Biochemist: The target is a CsgH-like domain-containing protein from an unclassified Methylobacterium, and the binder is a 63-residue minibinder.

Target sequence: MPTIDLPAAGPATCIVVESRSLDGARIAVRITTSEALSGRYSLQVRKSDAAGSAVMEQAGGFATGAGETRGFGQVLVSVAPAGELVLDARIAFNGTTVRCGHQRTDSL

Starting binder: NEDYQFEEMTMRIRKANGDEYYVRVEFDPKTGLYDIWVLDNYGTVTYKRAKSQEEVLRYVNSL

Folding the sequences together gives this model.
């Protein structure tokens, strides 16, 4: 098959962005779509540190324009700098579910 | 500009001292407010309304 330059007709992609600071973390979901899409997102955050443990679950709708990246969802977590977070974010649209990737940023 | 808005949130908390909380939050589009229910390990249910996501997040993180 010859190589053809096709438009990027991809599924939606997403990342969960973890921004750590000295006393906590901000967790958000960024969704990128090649076409205008709407659907739902879900976010689970599990934390464990010396102060205890918690499981947070958040969900809502998303909508994006073609080629757009937008942020959806926000969780603020009180967690020690060395504390562990387990993140699971997903988006669902048109009968499809996509698991989000993960990006962490630290501020010290 | 990005507006982070959720429709629902749950939270299960277990503190080192043994206290436990279950939190449910739902956005009510008719009122534009967030309904918050907190159940503790003594069976007490606390109900609160918040005007914004920031108020919700501040409250649940104070538990």
């Amino acid at each position: 098959m010859p190589t053809i330059d096709l438009p990027a007709a991809g599924p939606a992609t997403c990342i969960v962005v973890e921004s750590r600071s000295l006393d906590g973390a901000r967790i958000a979901v960024r969704i990128t779509t090649s076409e205008a899409l709407s659907g739902r997102y879900s976010l689970q955050v599990r934390k464990s540190d010396a102060a205890g443990s918690a499981v947070m679950e958040q969900a809502g709708g998303f909508a994006t324009g073609a080629g757009e990246t937008r942020g959806f969802g926000q969780v603020l977590v009180s967690v020690a700098p060395a504390g562990e977070l387990v993140l699971d974010a997903r988006i669902a649209f048109n009968g499809t579910t996509v698991r989000c990737g993960h990006q962490r940023t630290d501020s010290l | 500009n990005e507006d982070y808005q959720f429709e629902e949130m749950t939270m299960r908390i277990r503190k080192a001292n043994g206290d436990e909380y279950y939190v449910r939050v739902e956005f009510d589009p008719k009122t534009g407010l967030y309904d918050i229910w907190v159940l503790d390990n003594y069976g007490t249910v606390t109900y609160k309304r918040a005007k914004s996501q920031e108020e919700v997040l501040r409250y649940v993180n104070s538990l």

Where do they meet?

Structural biologist: The binder's first strand pairs with a target strand through backbone hydrogen bonds to target S53, V55, E57 and A59. Its N-terminal loop lies against target G71 to Q74, and its helix reaches target L76. All the structures and outcomes here are computed, and none has been measured.

Biochemist: Does E2D make it a better binder?

Structural biologist: No, it is predicted to be no different. Binder E2, in the N-terminal loop, has no stable contact, and the shorter aspartate only grazes target R70. The starting binder remains the parent sequence, on which the next mutant is built.

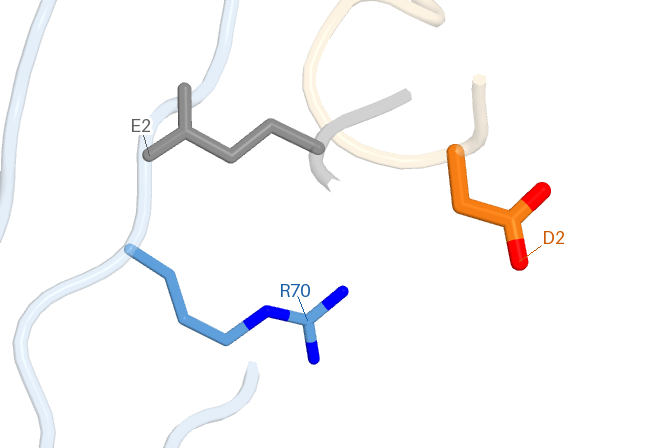
E2D near target R70, with the old binder overlaid on the new pose, the old side chain gray, the new one orange and target residues blue. These views use one predicted model apiece and draw its polar contacts as dashes; the text counts only contacts that most of the models share.

Biochemist: How would you rate F6Y with E7H for affinity?

Structural biologist: Strongly negative, by prediction. Either ring at binder loop position 6 rests on target Q58. At strand position 7, histidine keeps the contacts with target A59 and G60, but the salt bridge to target R40 becomes a hydrogen bond. Losing the charge pair is a plausible cause, though the tyrosine may contribute.

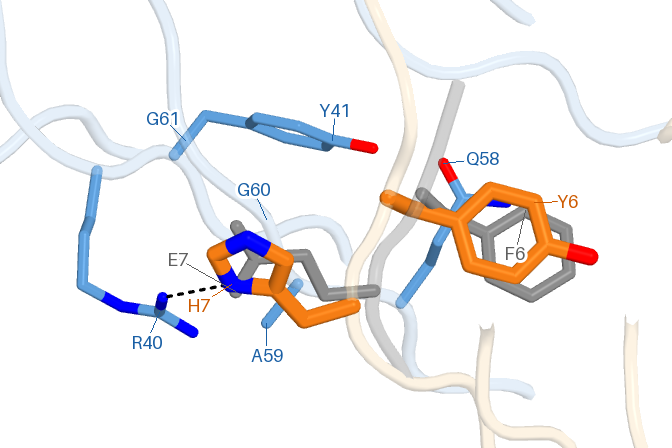
E7H and F6Y with target R40, Y41 and Q58 to G61.

Biochemist: Is binding worse or better with Y4E and R12K?

Structural biologist: Neither; predicted binding is about unchanged. Binder Y4 lies across target G71 to Q74, whereas glutamate only brushes target R70 and F72. Lysine at strand position 12 keeps the backbone bond to target V55. The contacts don't explain why losing the tyrosine's packing is tolerated.

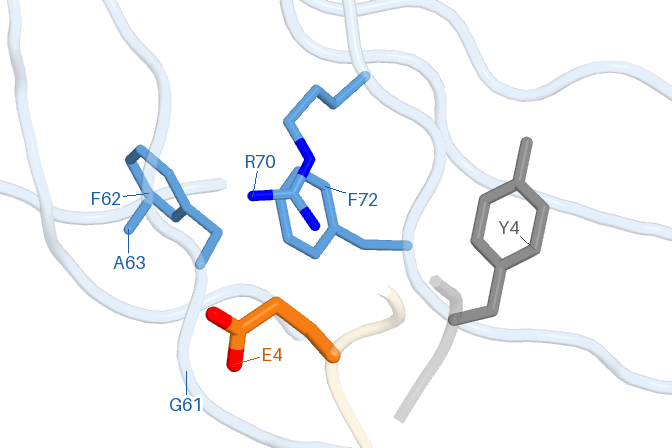
Y4E near target R70 and F72, with the old binder overlaid on the new pose.

Biochemist: Suppose F6Y and E8K are present. Is this mutant a poorer binder?

Structural biologist: Yes, it is expected to be poorer. Tyrosine still meets target Q58, while lysine in the strand keeps the backbone bond to target A59 but stops packing against it. Binder Y4 also loses target F72, and binder L57 loses target Q74. Both mutants carrying F6Y fare worse, which casts suspicion on the added hydroxyl without isolating it.

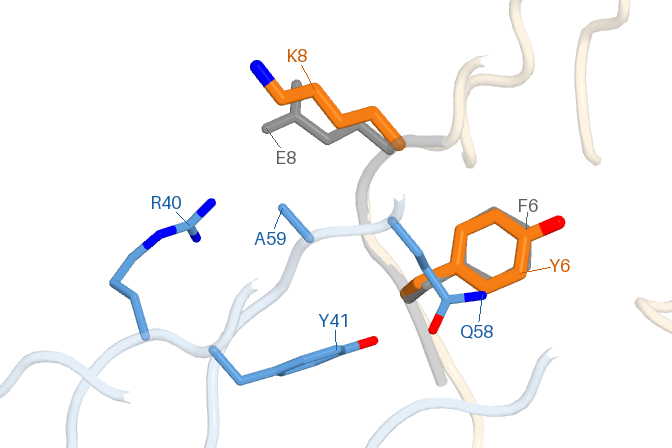
E8K and F6Y with target R40, Y41, Q58 and A59.

Biochemist: Is N61M likely to hurt the interaction?

Structural biologist: No, it is actually predicted to help. Binder N61, in the helix, hydrogen-bonds to the backbone of target L76. Methionine instead settles against target L76 and S78, and a flexible, nonpolar chain beside a leucine probably repays the lost bond. This mutant becomes the parent sequence.

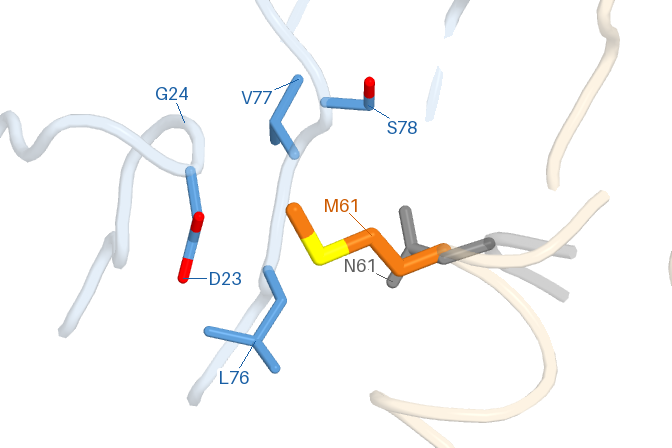
N61M with target L76, V77 and S78.

Biochemist: Does F6W improve the binder?

Structural biologist: No, the modelled binding is worse. Tryptophan keeps the contact with target Q58 and reaches target G73, while binder D3 gains a salt bridge to target R70. Those gains don't account for the decline; perhaps the larger ring fits less comfortably.

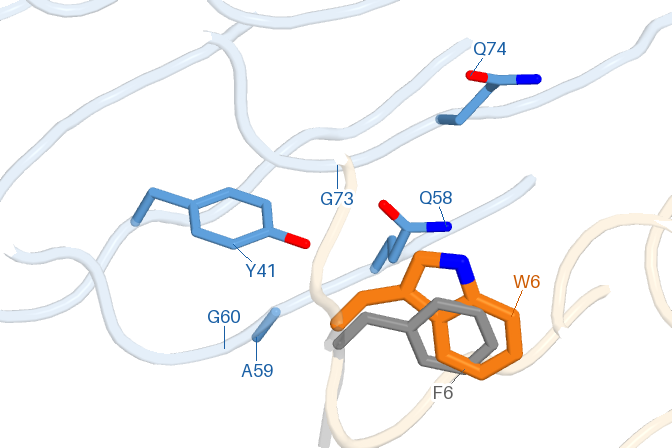
F6W with target Y41, Q58, G73 and Q74.

Biochemist: Rate D3F with L57F as positive, negative or null for affinity.

Structural biologist: Positive, as computed. At binder loop position 3, a glancing contact with target R70 gives way to one with target Q74. In the helix, phenylalanine covers target Q74, V75 and L76 as leucine does, and binder E54 loses a salt bridge to target R26. The broader side chain may suit that partly nonpolar patch, but neither replacement can be credited alone. Both enter the parent sequence.

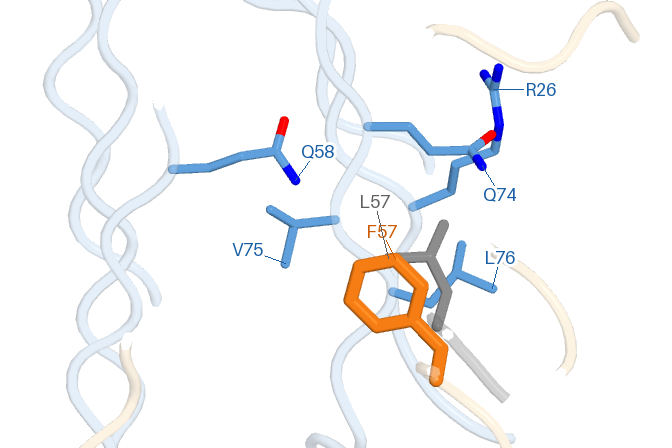
L57F with target R26, Q58 and Q74 to L76.

Biochemist: Do R14Y and F57S leave binding worse or better?

Structural biologist: Neither, according to the prediction. Binder strand position 14 keeps its backbone bond to target S53. Serine gives up target Q74 and V75, but still touches target L76 and hydrogen-bonds to its backbone. Binder Y4 gains contacts with target R70 and G73, and binder M9 with target M56, which may compensate. The parent sequence keeps R14 and F57.

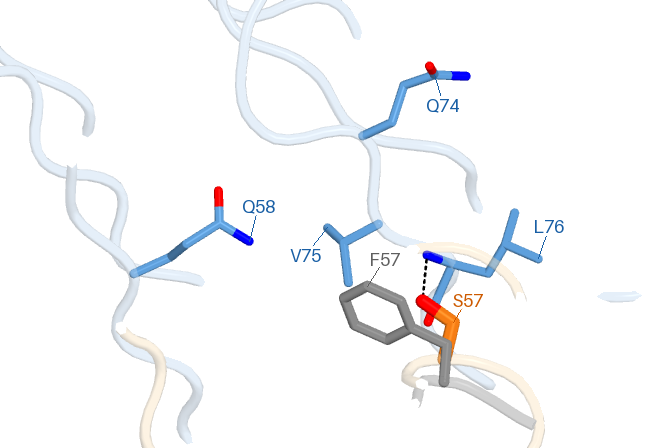
F57S with target Q58 and Q74 to L76.

Biochemist: Suppose the binder carries E8S. Does it become poorer?

Structural biologist: No, it is expected to be about as good. Serine preserves the backbone bond to target A59, which needs no glutamate side chain. Binder F3 picks up target F72 and binder Y4 picks up target R70, with no net benefit.

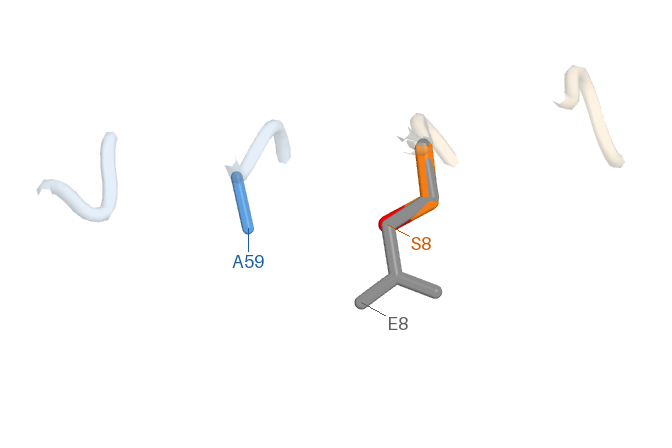
E8S beside target A59.

Biochemist: Are M11L and R12L likely to hurt the interaction?

Structural biologist: Yes, they are predicted to hurt it. Binder strand position 11 still sits against target M56, and position 12 still pairs with target V55. Binder F3 and Y4 again gain target F72 and R70, respectively, so the contacts offer no clear cause. Branched leucine might fit less well than methionine, but the replacements aren't separated.

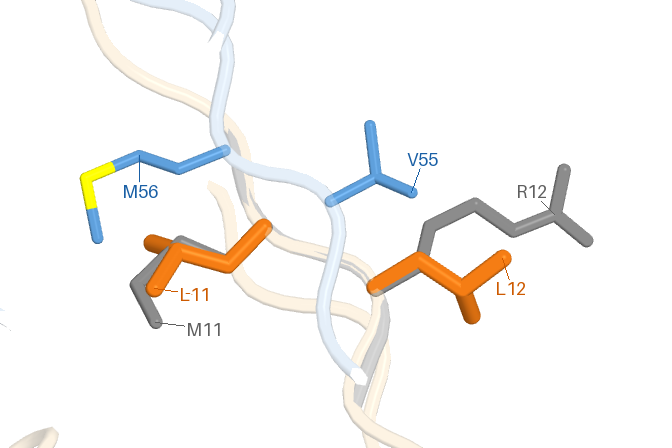
R12L and M11L with target V55 and M56.

Biochemist: Do F3N and E7D make a better binder?

Structural biologist: Yes, in the predictions they do. Binder F3 only skims target Q74, whereas N3 makes backbone hydrogen bonds with target G71 and G73 and lies against target F72, which binder Y4 releases. Binder N1 now engages target E68, R70 and G71. Binder D7 retains the salt bridge to target R40 and the contacts with target A59 and G60. A better anchored N-terminus is a plausible reason, though the shorter acid may also matter. Both replacements join the parent sequence.

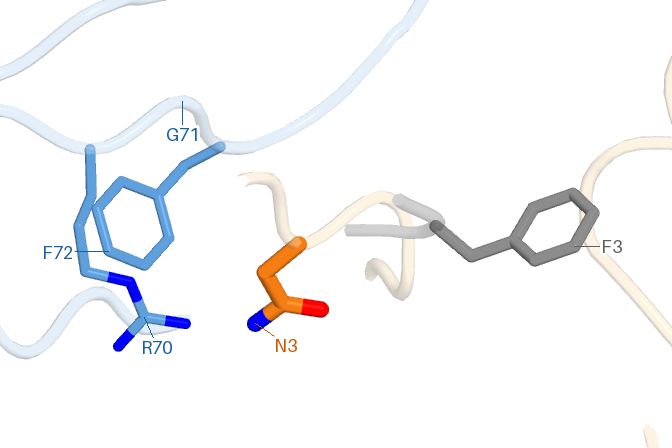
F3N with target R70, G71 and F72, with the old binder overlaid on the new pose.

Biochemist: How do R12W and R14M rate for affinity?

Structural biologist: Null, as modelled. Before and after, these binder positions hold target V55 and S53 through the backbone, which probably explains why such different side chains are tolerated.

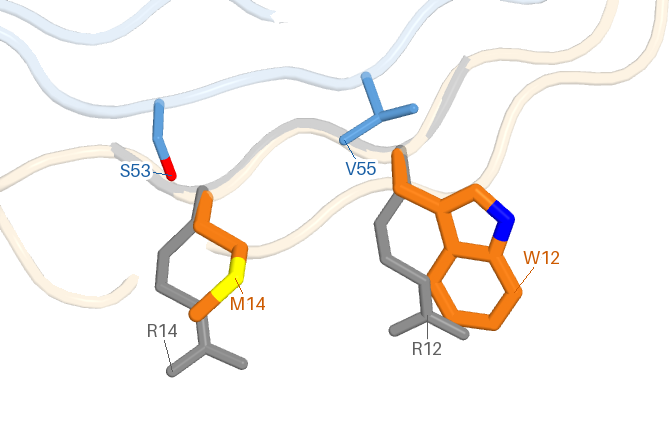
R12W and R14M with target S53 and V55.

Biochemist: Is binding worse or better with D7A?

Structural biologist: Worse, by prediction. Alanine keeps the backbone bond to target A59 but loses the salt bridge to target R40 and the packing against target G60. Binder M61 also trades target S78 for V77. Strand pairing alone seems insufficient at this position.

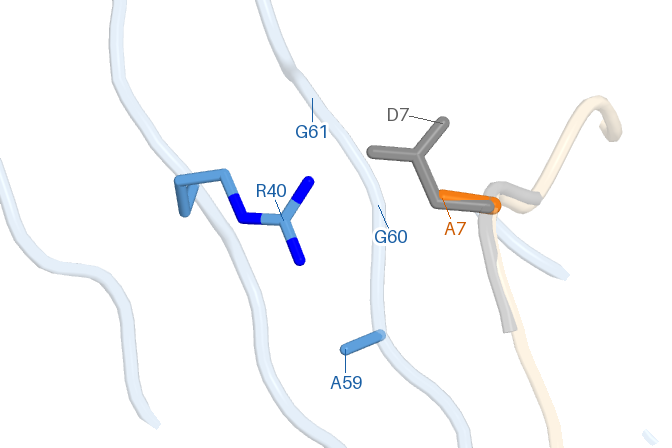
D7A with target R40 and A59 to G61.

Biochemist: Suppose D7N and R14Y are present. Is the binder poorer?

Structural biologist: Yes, its computed binding is poorer. Asparagine keeps target A59 and G60 but offers target R40 a hydrogen bond in place of the salt bridge. Binder Y14 still pairs with target S53, and binder M61 gains target V77. Asparagine is about aspartate's size, and R14Y appears earlier in a neutral mutant, so the missing charge is the likelier cause.

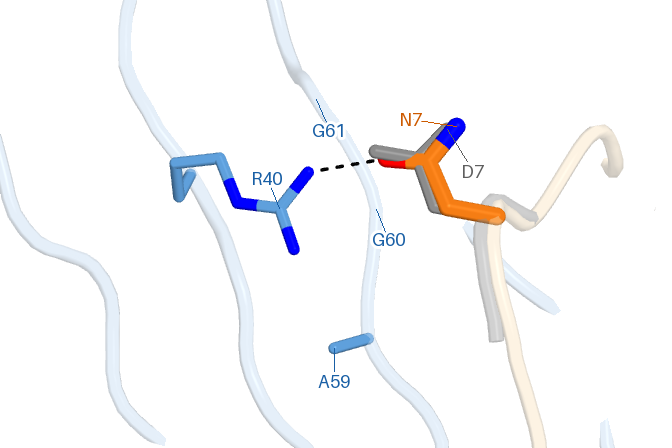
D7N with target R40 and A59 to G61.

Biochemist: Are Q5F and M11E likely to harm the interaction?

Structural biologist: Yes, the predicted harm is large. Binder loop position 5 goes from a faint contact with target Y41 to a hydrogen bond through its backbone. Glutamate at position 11 still lies against target M56, and pressing a charge onto a nonpolar side chain is probably costly, although Q5F can't be cleared.

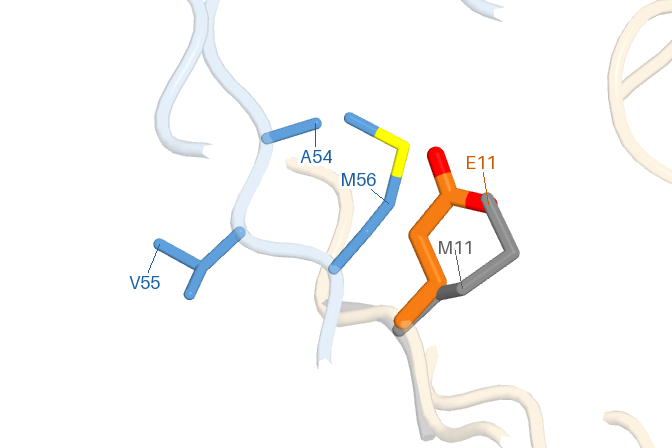
M11E with target A54, V55 and M56.

Biochemist: Do F6V and I13Y improve the binder?

Structural biologist: No, it is expected to bind far worse. Valine still touches target Q58, and tyrosine at binder strand position 13 leans on target S53 and A54, which isoleucine hardly reaches. Meanwhile, binder N1 loses target E68, R70 and G71. Removing the ring may unsettle the N-terminal loop, or the bulky tyrosine may strain the strand pairing.

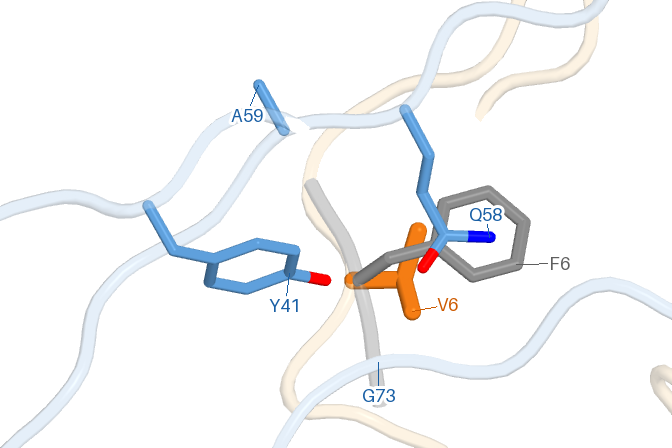
F6V with target Y41, Q58, A59 and G73.

Biochemist: Are T10L and A16S positive, negative or null for affinity?

Structural biologist: Null, the predictions suggest. Binder strand position 10 keeps its backbone bond to target E57, and loop position 16 keeps both its backbone bond and its packing with target A51. Neither seems to depend on the original side chain, and the parent sequence stays as it is.

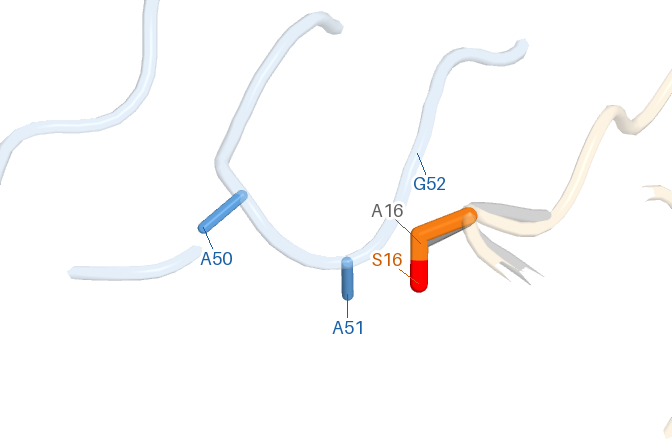
A16S with target A50, A51 and G52.

Biochemist: Which design is best overall?

Structural biologist: The one carrying D3N, E7D, L57F and N61M relative to the start. It is predicted to bind far better than the starting binder, and its interface is modelled with confidence.

Final binder: NENYQFDEMTMRIRKANGDEYYVRVEFDPKTGLYDIWVLDNYGTVTYKRAKSQEEVFRYVMSL

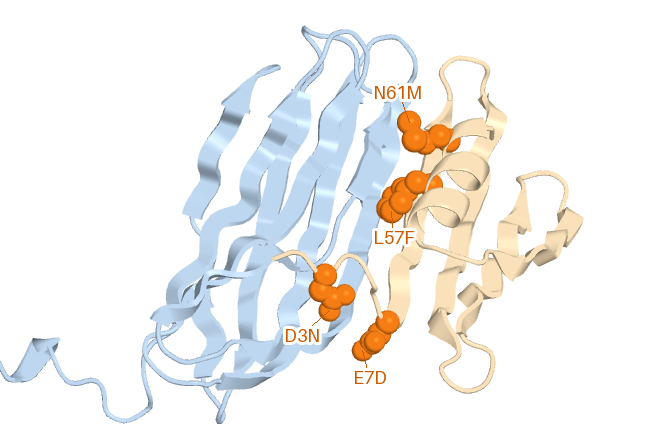
The whole final complex, with the target pale blue, the binder pale orange and side chains that differ from the start as orange spheres.

Biochemist: What does this target want from a binder?

Structural biologist: The predictions favor a strand paired along target S53 to A59, with an acid at binder position 7 for target R40, methionine at 11 against target M56, and phenylalanine at 6 against target Q58. Binder positions 8, 10, 12 and 14 work mainly through the backbone, and each accepts at least one other side chain.

Beside that strand, they favor binder M61 on target L76 and S78, and an N-terminus bonded to the backbone of target G71 and G73, as seen with binder N3. Binder F57 covers target Q74 to L76, though a ring there doesn't appear essential.

They argue against removing the negative charge at binder position 7 or enlarging F6 to tryptophan. Tyrosine or valine at 6, and glutamate or leucine at 11, also look best avoided, with less certainty because each comes paired with another replacement.